Side-chain replacements in a helical minibinder against ribonuclease P protein

The surface that the binder covered on the ribonuclease P protein component from Prevotellaceae comprised exposed strands, neighbouring loops and part of a helix, with aromatic side chains set among lysines and arginines. The binder was a 78-residue miniprotein that presented two helices to this surface. All structures, and all verdicts on whether binding rose, fell or held, came from computation rather than measurement.

Target sequence: MATFTFRKPEHLCKQKEIEALFSAGSQSFTAYPLRATFKQVEPTTGPAVKVLLSVAKRRLHHAVDRNRAKRQLREAYRLQKHLLLQALPQDTAINIAFIWLAEKPIRSAKVMERMQTVLLRIADRVNHSNPAAAKPSEVAPHENEGCETV

Starting binder sequence: NEELREILRELEAEQEILNRMYDTADKYYKEFKALVKEKGLPNEASERIARRFRDTMEFLVEQQKKVFDMIEEVEALM

The two are predicted to dock like this:
Amino acid sequence: MATFTFRKPEHLCKQKEIEALFSAGSQSFTAYPLRATFKQVEPTTGPAVKVLLSVAKRRLHHAVDRNRAKRQLREAYRLQKHLLLQALPQDTAINIAFIWLAEKPIRSAKVMERMQTVLLRIADRVNHSNPAAAKPSEVAPHENEGCETV
Amino acid sequence: NEELREILRELEAEQEILNRMYDTADKYYKEFKALVKEKGLPNEASERIARRFRDTMEFLVEQQKKVFDMIEEVEALM
Repeated sequence: MATFTFRKPEHLCKQKEIEALFSAGSQSFTAYPLRATFKQVEPTTGPAVKVLLSVAKRRLHHAVDRNRAKRQLREAYRLQKHLLLQALPQDTAINIAFIWLAEKPIRSAKVMERMQTVLLRIADRVNHSNPAAAKPSEVAPHENEGCETV
Repeated sequence: NEELREILRELEAEQEILNRMYDTADKYYKEFKALVKEKGLPNEASERIARRFRDTMEFLVEQQKKVFDMIEEVEALM
């Protein structure tokens, strides 16, 4: 039961939640050119996973390149998020930031490959912390104006 | 192209090591920042140590980039 959407409730956009993600207590997995920083949070009625996509100006100076990298990250997550969601223990919620590290454009196939790597490592880490074996359901989002800006 | 496959395996192993080194440095950098806040450590010494963490992490990203580029170049020959 895989879905390939990426709707507004799945976007991490509340400032306090974003700040917590970059503070002590978060974990990171790197698979260059990507890094995933993540933190387990209290479950809500919304999606089990909320995502922020981060492409800094110091990494890619031109807006067109940053927008392309964000689209690549969004596509890679959208198509592969089931690898994480299907492995999450019951009542587990996590916030993730995917961070672009490269200072040049990267082929979409490689972005796909490295996204898979970090998603599987996150799934493994959260299962070691929460041994309950349950697959989270993905709620169909009601998409409107988002907190995610491209 | 058994030699190219061998080289690729070694480069991929090196990349995994570099990825793990980065993640470890990041973990301890965050723990150090929390300790500075908790104990109120001296600003000058604390910032010097924080800068060394950041310099190490940036060096590791550069090495990751180099190995990634080599992997792509080897893959292109296959």

In the starting model, the binder's first helix lay along the target strand from S28 to T30, while its second helix covered the target's Y32 and P33 and offered acidic side chains to the target's K104, R107 and K110. Each mutant was built on, and compared with, the best design so far, here called the incumbent.

Against the incumbent, the Q64A/E72D mutant lost heavily on predicted affinity. On the binder's second helix, Q64 had rested against the target's Y32, and E72 had formed a salt bridge with the target's R107. Both replacements shortened a side chain and may have left these partners out of reach, but the mutant could not be placed reliably, and neither could be blamed alone.

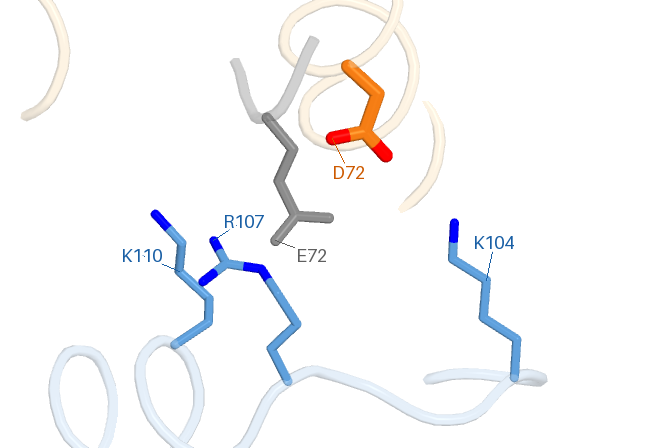
E72D laid onto the earlier pose near target K104, R107 and K110, with the old side chain gray, the new one orange and target residues blue, as in all close-ups. Here and below, any dashes link polar atoms that lie close in one sampled model; the text goes by what most predictions agree on, which may be fewer bonds.

Following D23N and D26W in the first helix, predicted binding was reduced. The binder's D23 had lain against target F29 and T30, hydrogen-bonded to the side chain and backbone of T30, and paired with target R121. In a shifted pose, neutral N23 bonded only to the backbone of target S28. W26 exchanged a hydrogen bond to S28 for packing against target S28, T37 and V139, which apparently did not compensate.

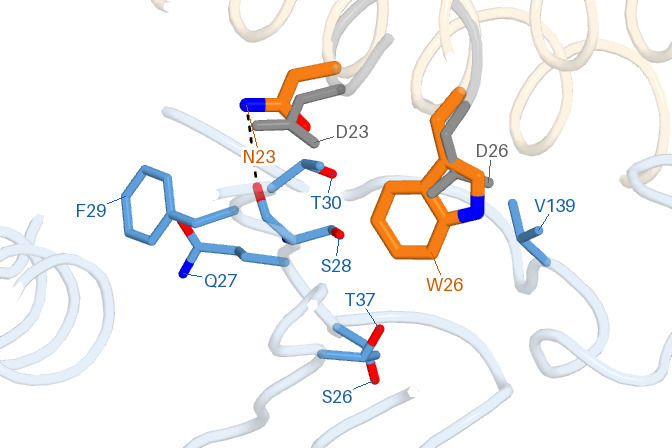
D26W and D23N, with the old binder laid onto the new pose, near target S28, F29, T30, T37 and V139.

The N19G/K27M mutant's predicted binding outperformed the incumbent's. In the first helix, N19 had touched target T30 and bonded to its backbone, whereas glycine only grazed it; position 27 had no lasting target contact in either form. The binder's D23 gained packing against target S28, although its Y22 lost a hydrogen bond to target R35. Removing a side chain may have let the helix settle against the strand, but the replacements were not separated. Both were carried forward.

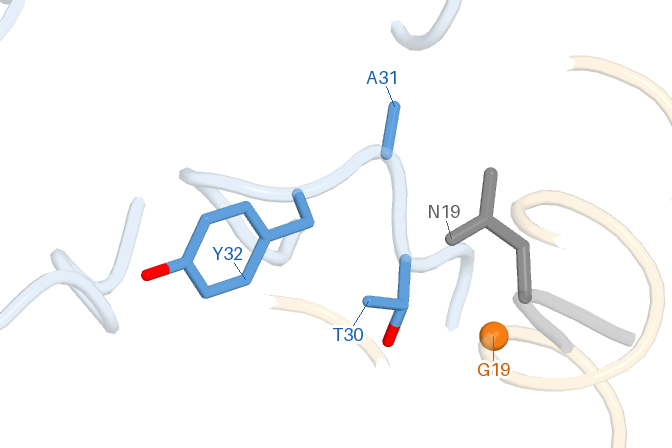
N19G beside target T30, A31 and Y32.

With E31Q and E72F engineered into this binder, the target was expected to find it a looser partner. The binder's E31 had merely brushed target A24, and Q31 made no persistent contact. Its E72, by then bridging both K104 and R107 of the target, became a phenylalanine that only leaned on R107. Losing an acid between two basic residues was the likelier cause, although the binder's D26 also lost its salt bridge to target R35.

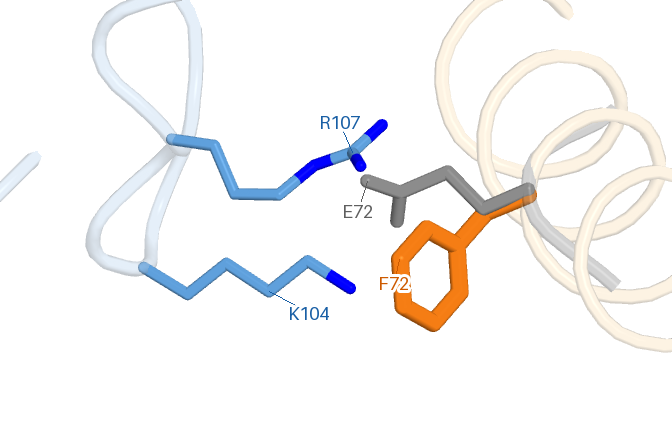
E72F beside target K104 and R107.

With F68L in place, predicted binding fell. From the second helix, the phenylalanine had reached target Y32, P33, I106, K110 and R114, while leucine retained only Y32 and K110. This single replacement suggested that hydrophobicity was not sufficient here, and that the broad ring was needed to span the patch.

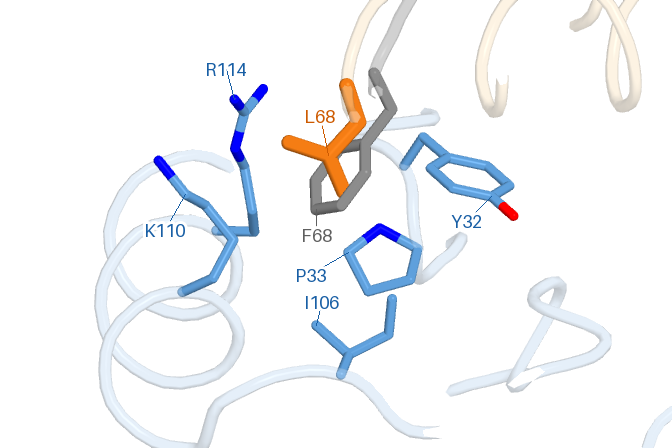
F68L among target Y32, P33, I106, K110 and R114.

Applied together, K30H and E31L were predicted to be detrimental to binding. The binder's K30 had stretched along target F22, S23 and A24 and hydrogen-bonded to target S26. The pose shifted, and histidine instead met target Q27 and K135, while L31 had no stable partner. A short ring probably could not substitute for lysine's long chain and terminal amine. The incumbent was retained.

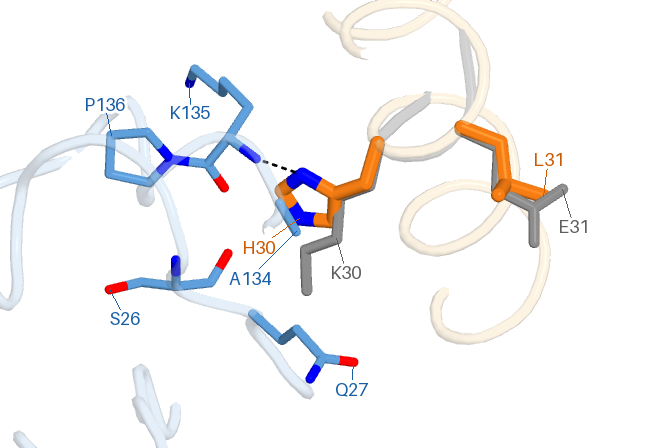
K30H and E31L, with the old binder laid onto the new pose, near target S26, Q27 and K135.

Against the incumbent, the Q64K/F68A mutant lost by a wide margin on computed affinity. Both original binder residues had touched target Y32, and the mutant yielded no trustworthy pose. Deleting the ring at 68 was a plausible cause, given the leucine result, but a lysine at 64 also brought positive charge toward an already basic surface.

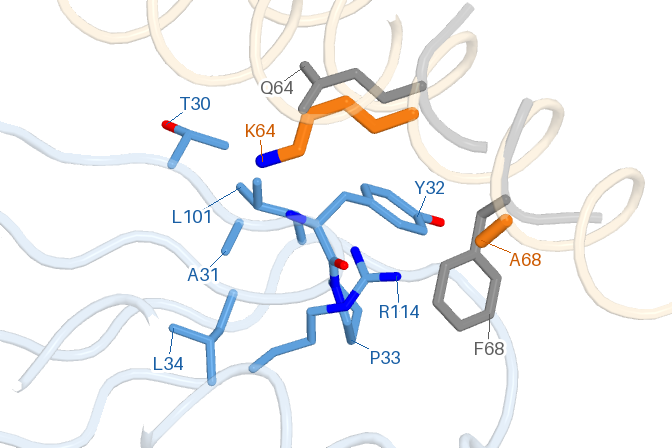
F68A and Q64K laid onto the earlier pose near target T30, Y32, P33 and R114.

Following A50L and M70R, predicted binding was enhanced. Neither of these second-helix positions made sustained contact with the target before or after, so the contacts did not explain the gain. An effect on the binder's own fold was conceivable but unproven. The pair entered the incumbent.

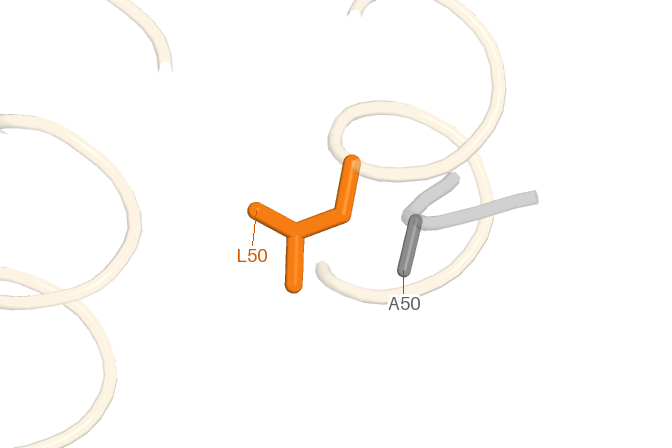
A50L, with no target residue close enough to be drawn.

The K65W mutant's modelled binding fell far short of the incumbent's. The binder's K65 had lain against target Y32, but tryptophan appeared beside target F6, H11, L53 and V150 in a different pose altogether. These contacts therefore did not extend the original interface, and the bulky ring may have been poorly accommodated there.

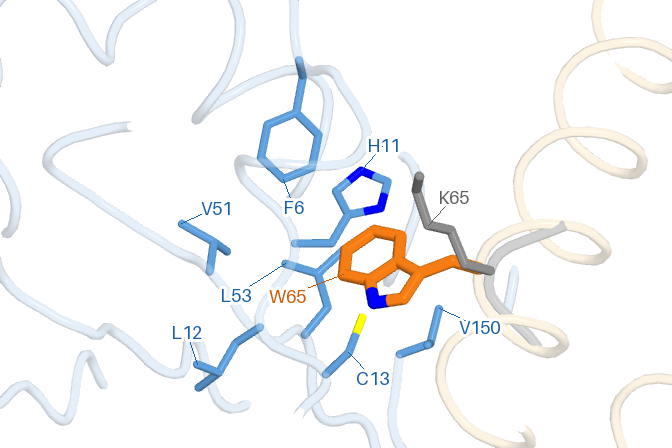
K65W, with the old binder laid onto the new pose, near target F6, H11, L53 and V150.

Given K65R, the binder was predicted to be a tighter partner for the target. Arginine preserved the contact with target Y32, and the binder's E58 gained a salt bridge to target R58, though it also approached the like-charged target E103. A flat, positive guanidinium group often sits well against an aromatic ring, which could account for the improvement. K65R was carried forward.

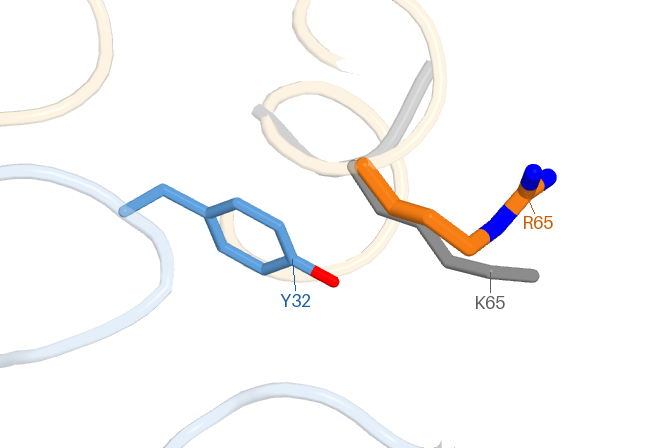
K65R beside target Y32.

With R20P and R65D in place, predicted binding fell sharply, and no dependable pose emerged. The binder's R20 had only skimmed target R121, but proline could have disrupted the first helix. Aspartate at 65 put a short acid where a long cation had met target Y32. Either replacement might have been responsible.

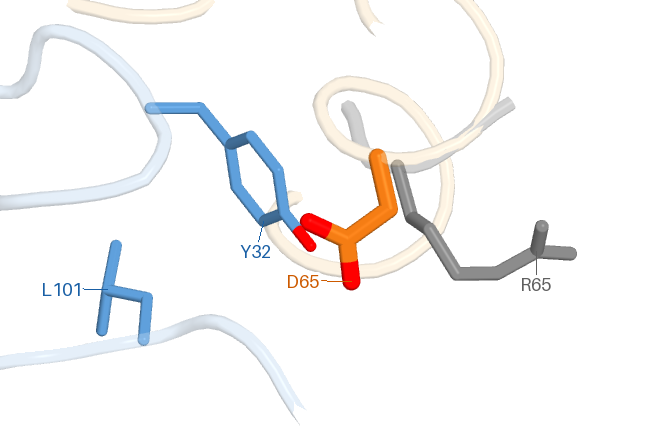
R65D laid onto the earlier pose near target Y32 and L101.

Applied to this binder, E75R was predicted to be roughly neutral for binding. Near the end of the second helix, glutamate had paired with target K110 while lying close to target E113. Arginine reversed the arrangement, pairing with E113 and lying close to K110. One attraction and one repulsion thus seemed to be traded for their opposites, and the incumbent kept E75.

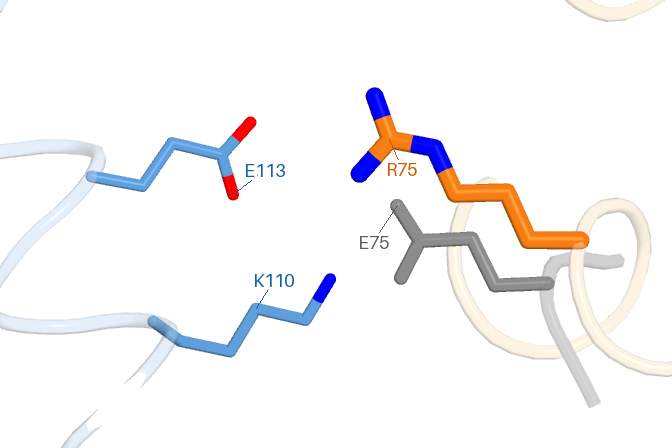
E75R beside target K110 and E113.

Against the incumbent, the R65I mutant lost badly on predicted affinity. Isoleucine still touched target Y32, but the binder's E58 lost its salt bridge to target R58, and its D23 and K30 lost contacts with target S28 and F22, respectively. Simply touching the tyrosine was evidently not enough; a short, branched, uncharged side chain seemed a poor stand-in for arginine.

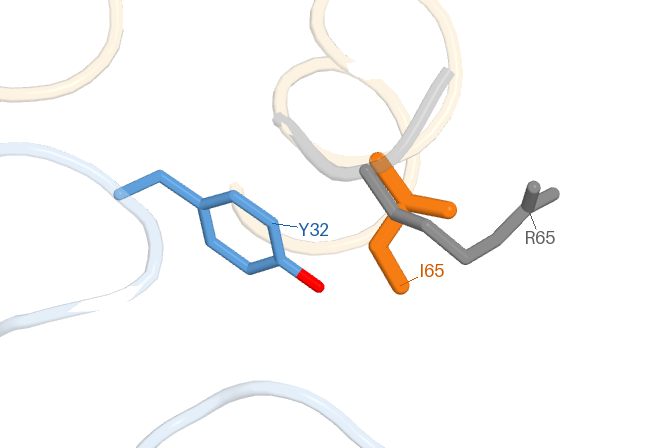
R65I beside target Y32.

Following R20W and K30S, computed binding was greatly reduced. Tryptophan gave up the binder's marginal contact with target R121. Serine kept none of lysine's packing along target F22, S23 and A24, nor its hydrogen bonds to target S26 and T37. Although K30 had lain near the like-charged target R35, its reach appeared to be worth that cost, with the caveat that R20W may have contributed.

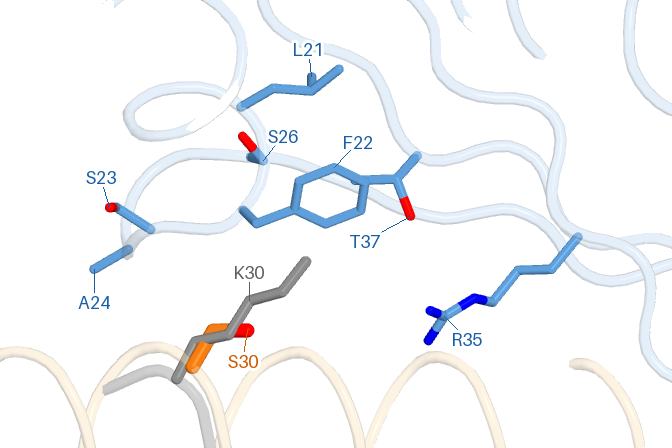
K30S near target F22, S23, A24, S26, R35 and T37.

The E12H mutant's predicted binding approximately paralleled the incumbent's. In the first helix, E12 had formed a salt bridge with target R114 but also lay near target E113. Histidine engaged neither, so an attraction and a repulsion disappeared together, while the binder's Q15 gained a hydrogen bond to R114. These changes may have cancelled, and E12 remained.

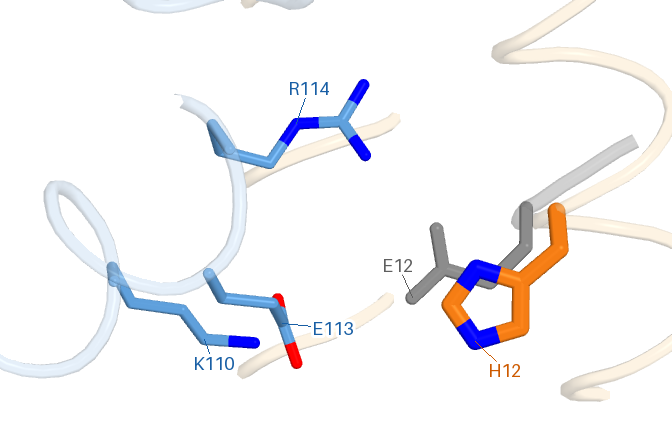
E12H near target K110, E113 and R114.

Once D23V and K30W were introduced, the target was expected to find the binder a much looser partner. Valine could not make aspartate's hydrogen bonds to target S28 and T30 and touched only F29. Tryptophan covered target S23 and A24 but lacked lysine's bonds to S26 and T37. The pose shifted, suggesting that hydrophobic bulk could not replace these polar attachments, although their separate contributions were unresolved.

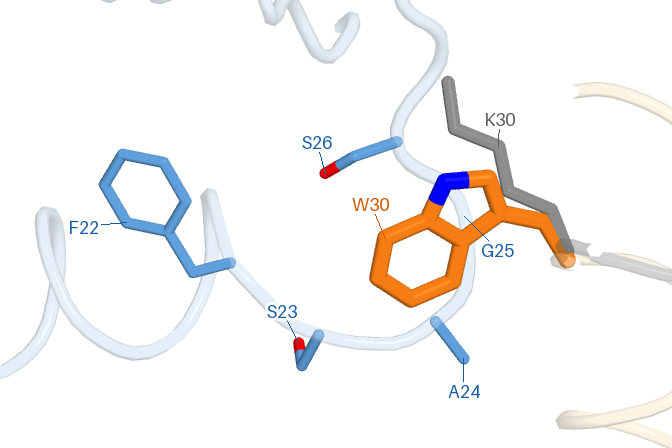
K30W, with the old binder laid onto the new pose, near target F22, S23, A24 and S26.

With G19F and R65Q in place, modelled binding fell steeply. Phenylalanine filled the space over target T30, A31 and Y32, and glutamine both touched and hydrogen-bonded to Y32. Despite these additions, the pose shifted and the binder's F68 lost contact with target P33. The ring at 19 may have wedged the helix away, or the missing charge at 65 may have been decisive.

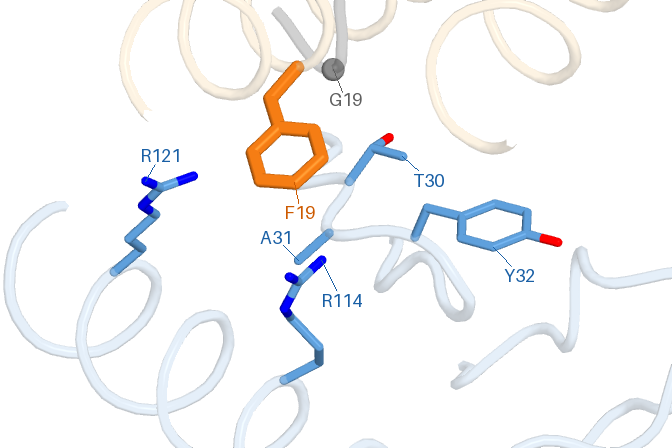
G19F beside target T30, A31 and Y32.

Applied alone, D23S was predicted to be strongly detrimental to binding. Aspartate had nestled against target S28, F29 and T30, hydrogen-bonding to S28 and to the side chain and backbone of T30. Serine managed only a bond to the S28 backbone, and the binder's D26 lost its salt bridge to target R35. This isolated the importance of position 23, where the carboxylate apparently organised a network that a hydroxyl could not.

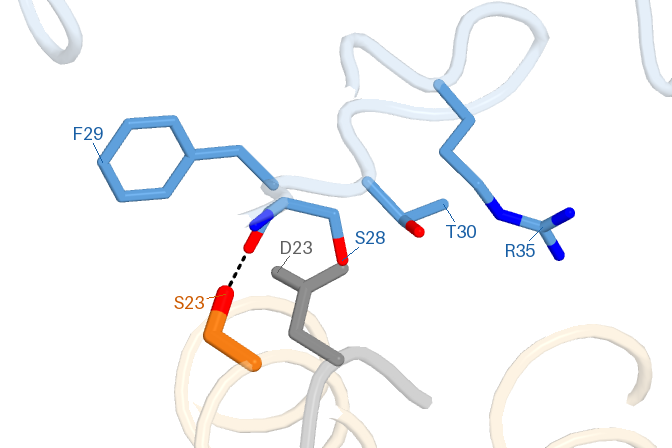
D23S near target S28, F29, T30 and R35.

Against the incumbent, the Q64M mutant won on predicted affinity. Glutamine had contacted only target Y32, whereas methionine reached both Y32 and T30. The binder's V61 also gained contact with target L101 and its E75 a salt bridge to target R107, although its F68 left target R114. A flexible, nonpolar side chain probably suited the tyrosine ring and threonine methyl group better than an amide did. Q64M was retained.

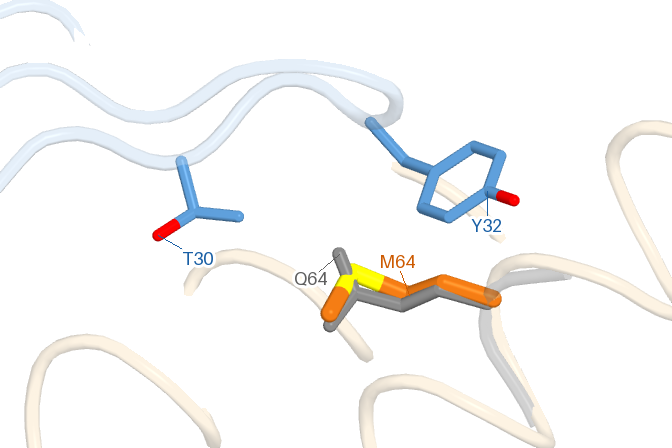
Q64M beside target T30 and Y32.

This mutant was the best design overall, carrying N19G, K27M, A50L, Q64M, K65R and M70R. Its predicted binding was far better than that of the starting design, and its interface was modelled with confidence.

Final binder sequence: NEELREILRELEAEQEILGRMYDTADMYYKEFKALVKEKGLPNEASERILRRFRDTMEFLVEQMRKVFDRIEEVEALM

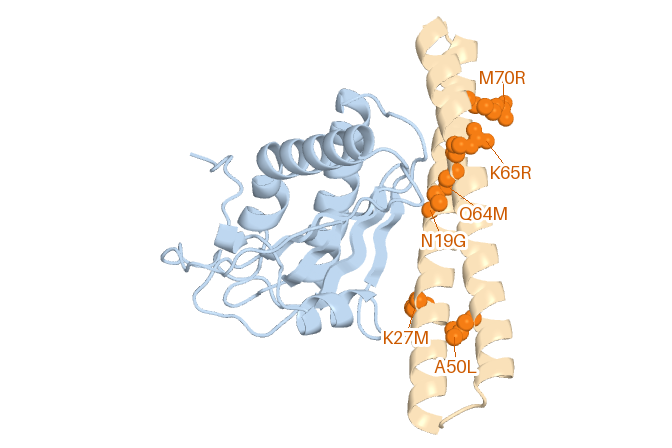
The final complex, with the target pale blue, the binder pale orange and side chains that differ from the start as orange spheres.

Taken together, the predictions favored a binder that surrounded the target's Y32 with a flexible nonpolar residue at 64, a long cation at 65, preferably arginine, and a broad aromatic ring at 68 that also reached target P33 and I106. On the first helix they favored aspartate at 23 to hydrogen-bond with target S28 and T30. With less certainty, because these replacements came in pairs, they favored lysine at 30 along the target's F22 to S26, glycine at 19, and glutamate at 72 between target K104 and R107. Binder positions 12 and 75, each facing mixed charges, tolerated the replacements tried.

The predictions disfavored shrinking the ring at 68, removing the carboxylate at 23, and placing branched or bulky hydrophobic residues at 65. They also counselled against trading the polar contacts of 23, 30 or 72 for hydrophobic bulk, since new contacts on this surface did not by themselves bring better predicted binding.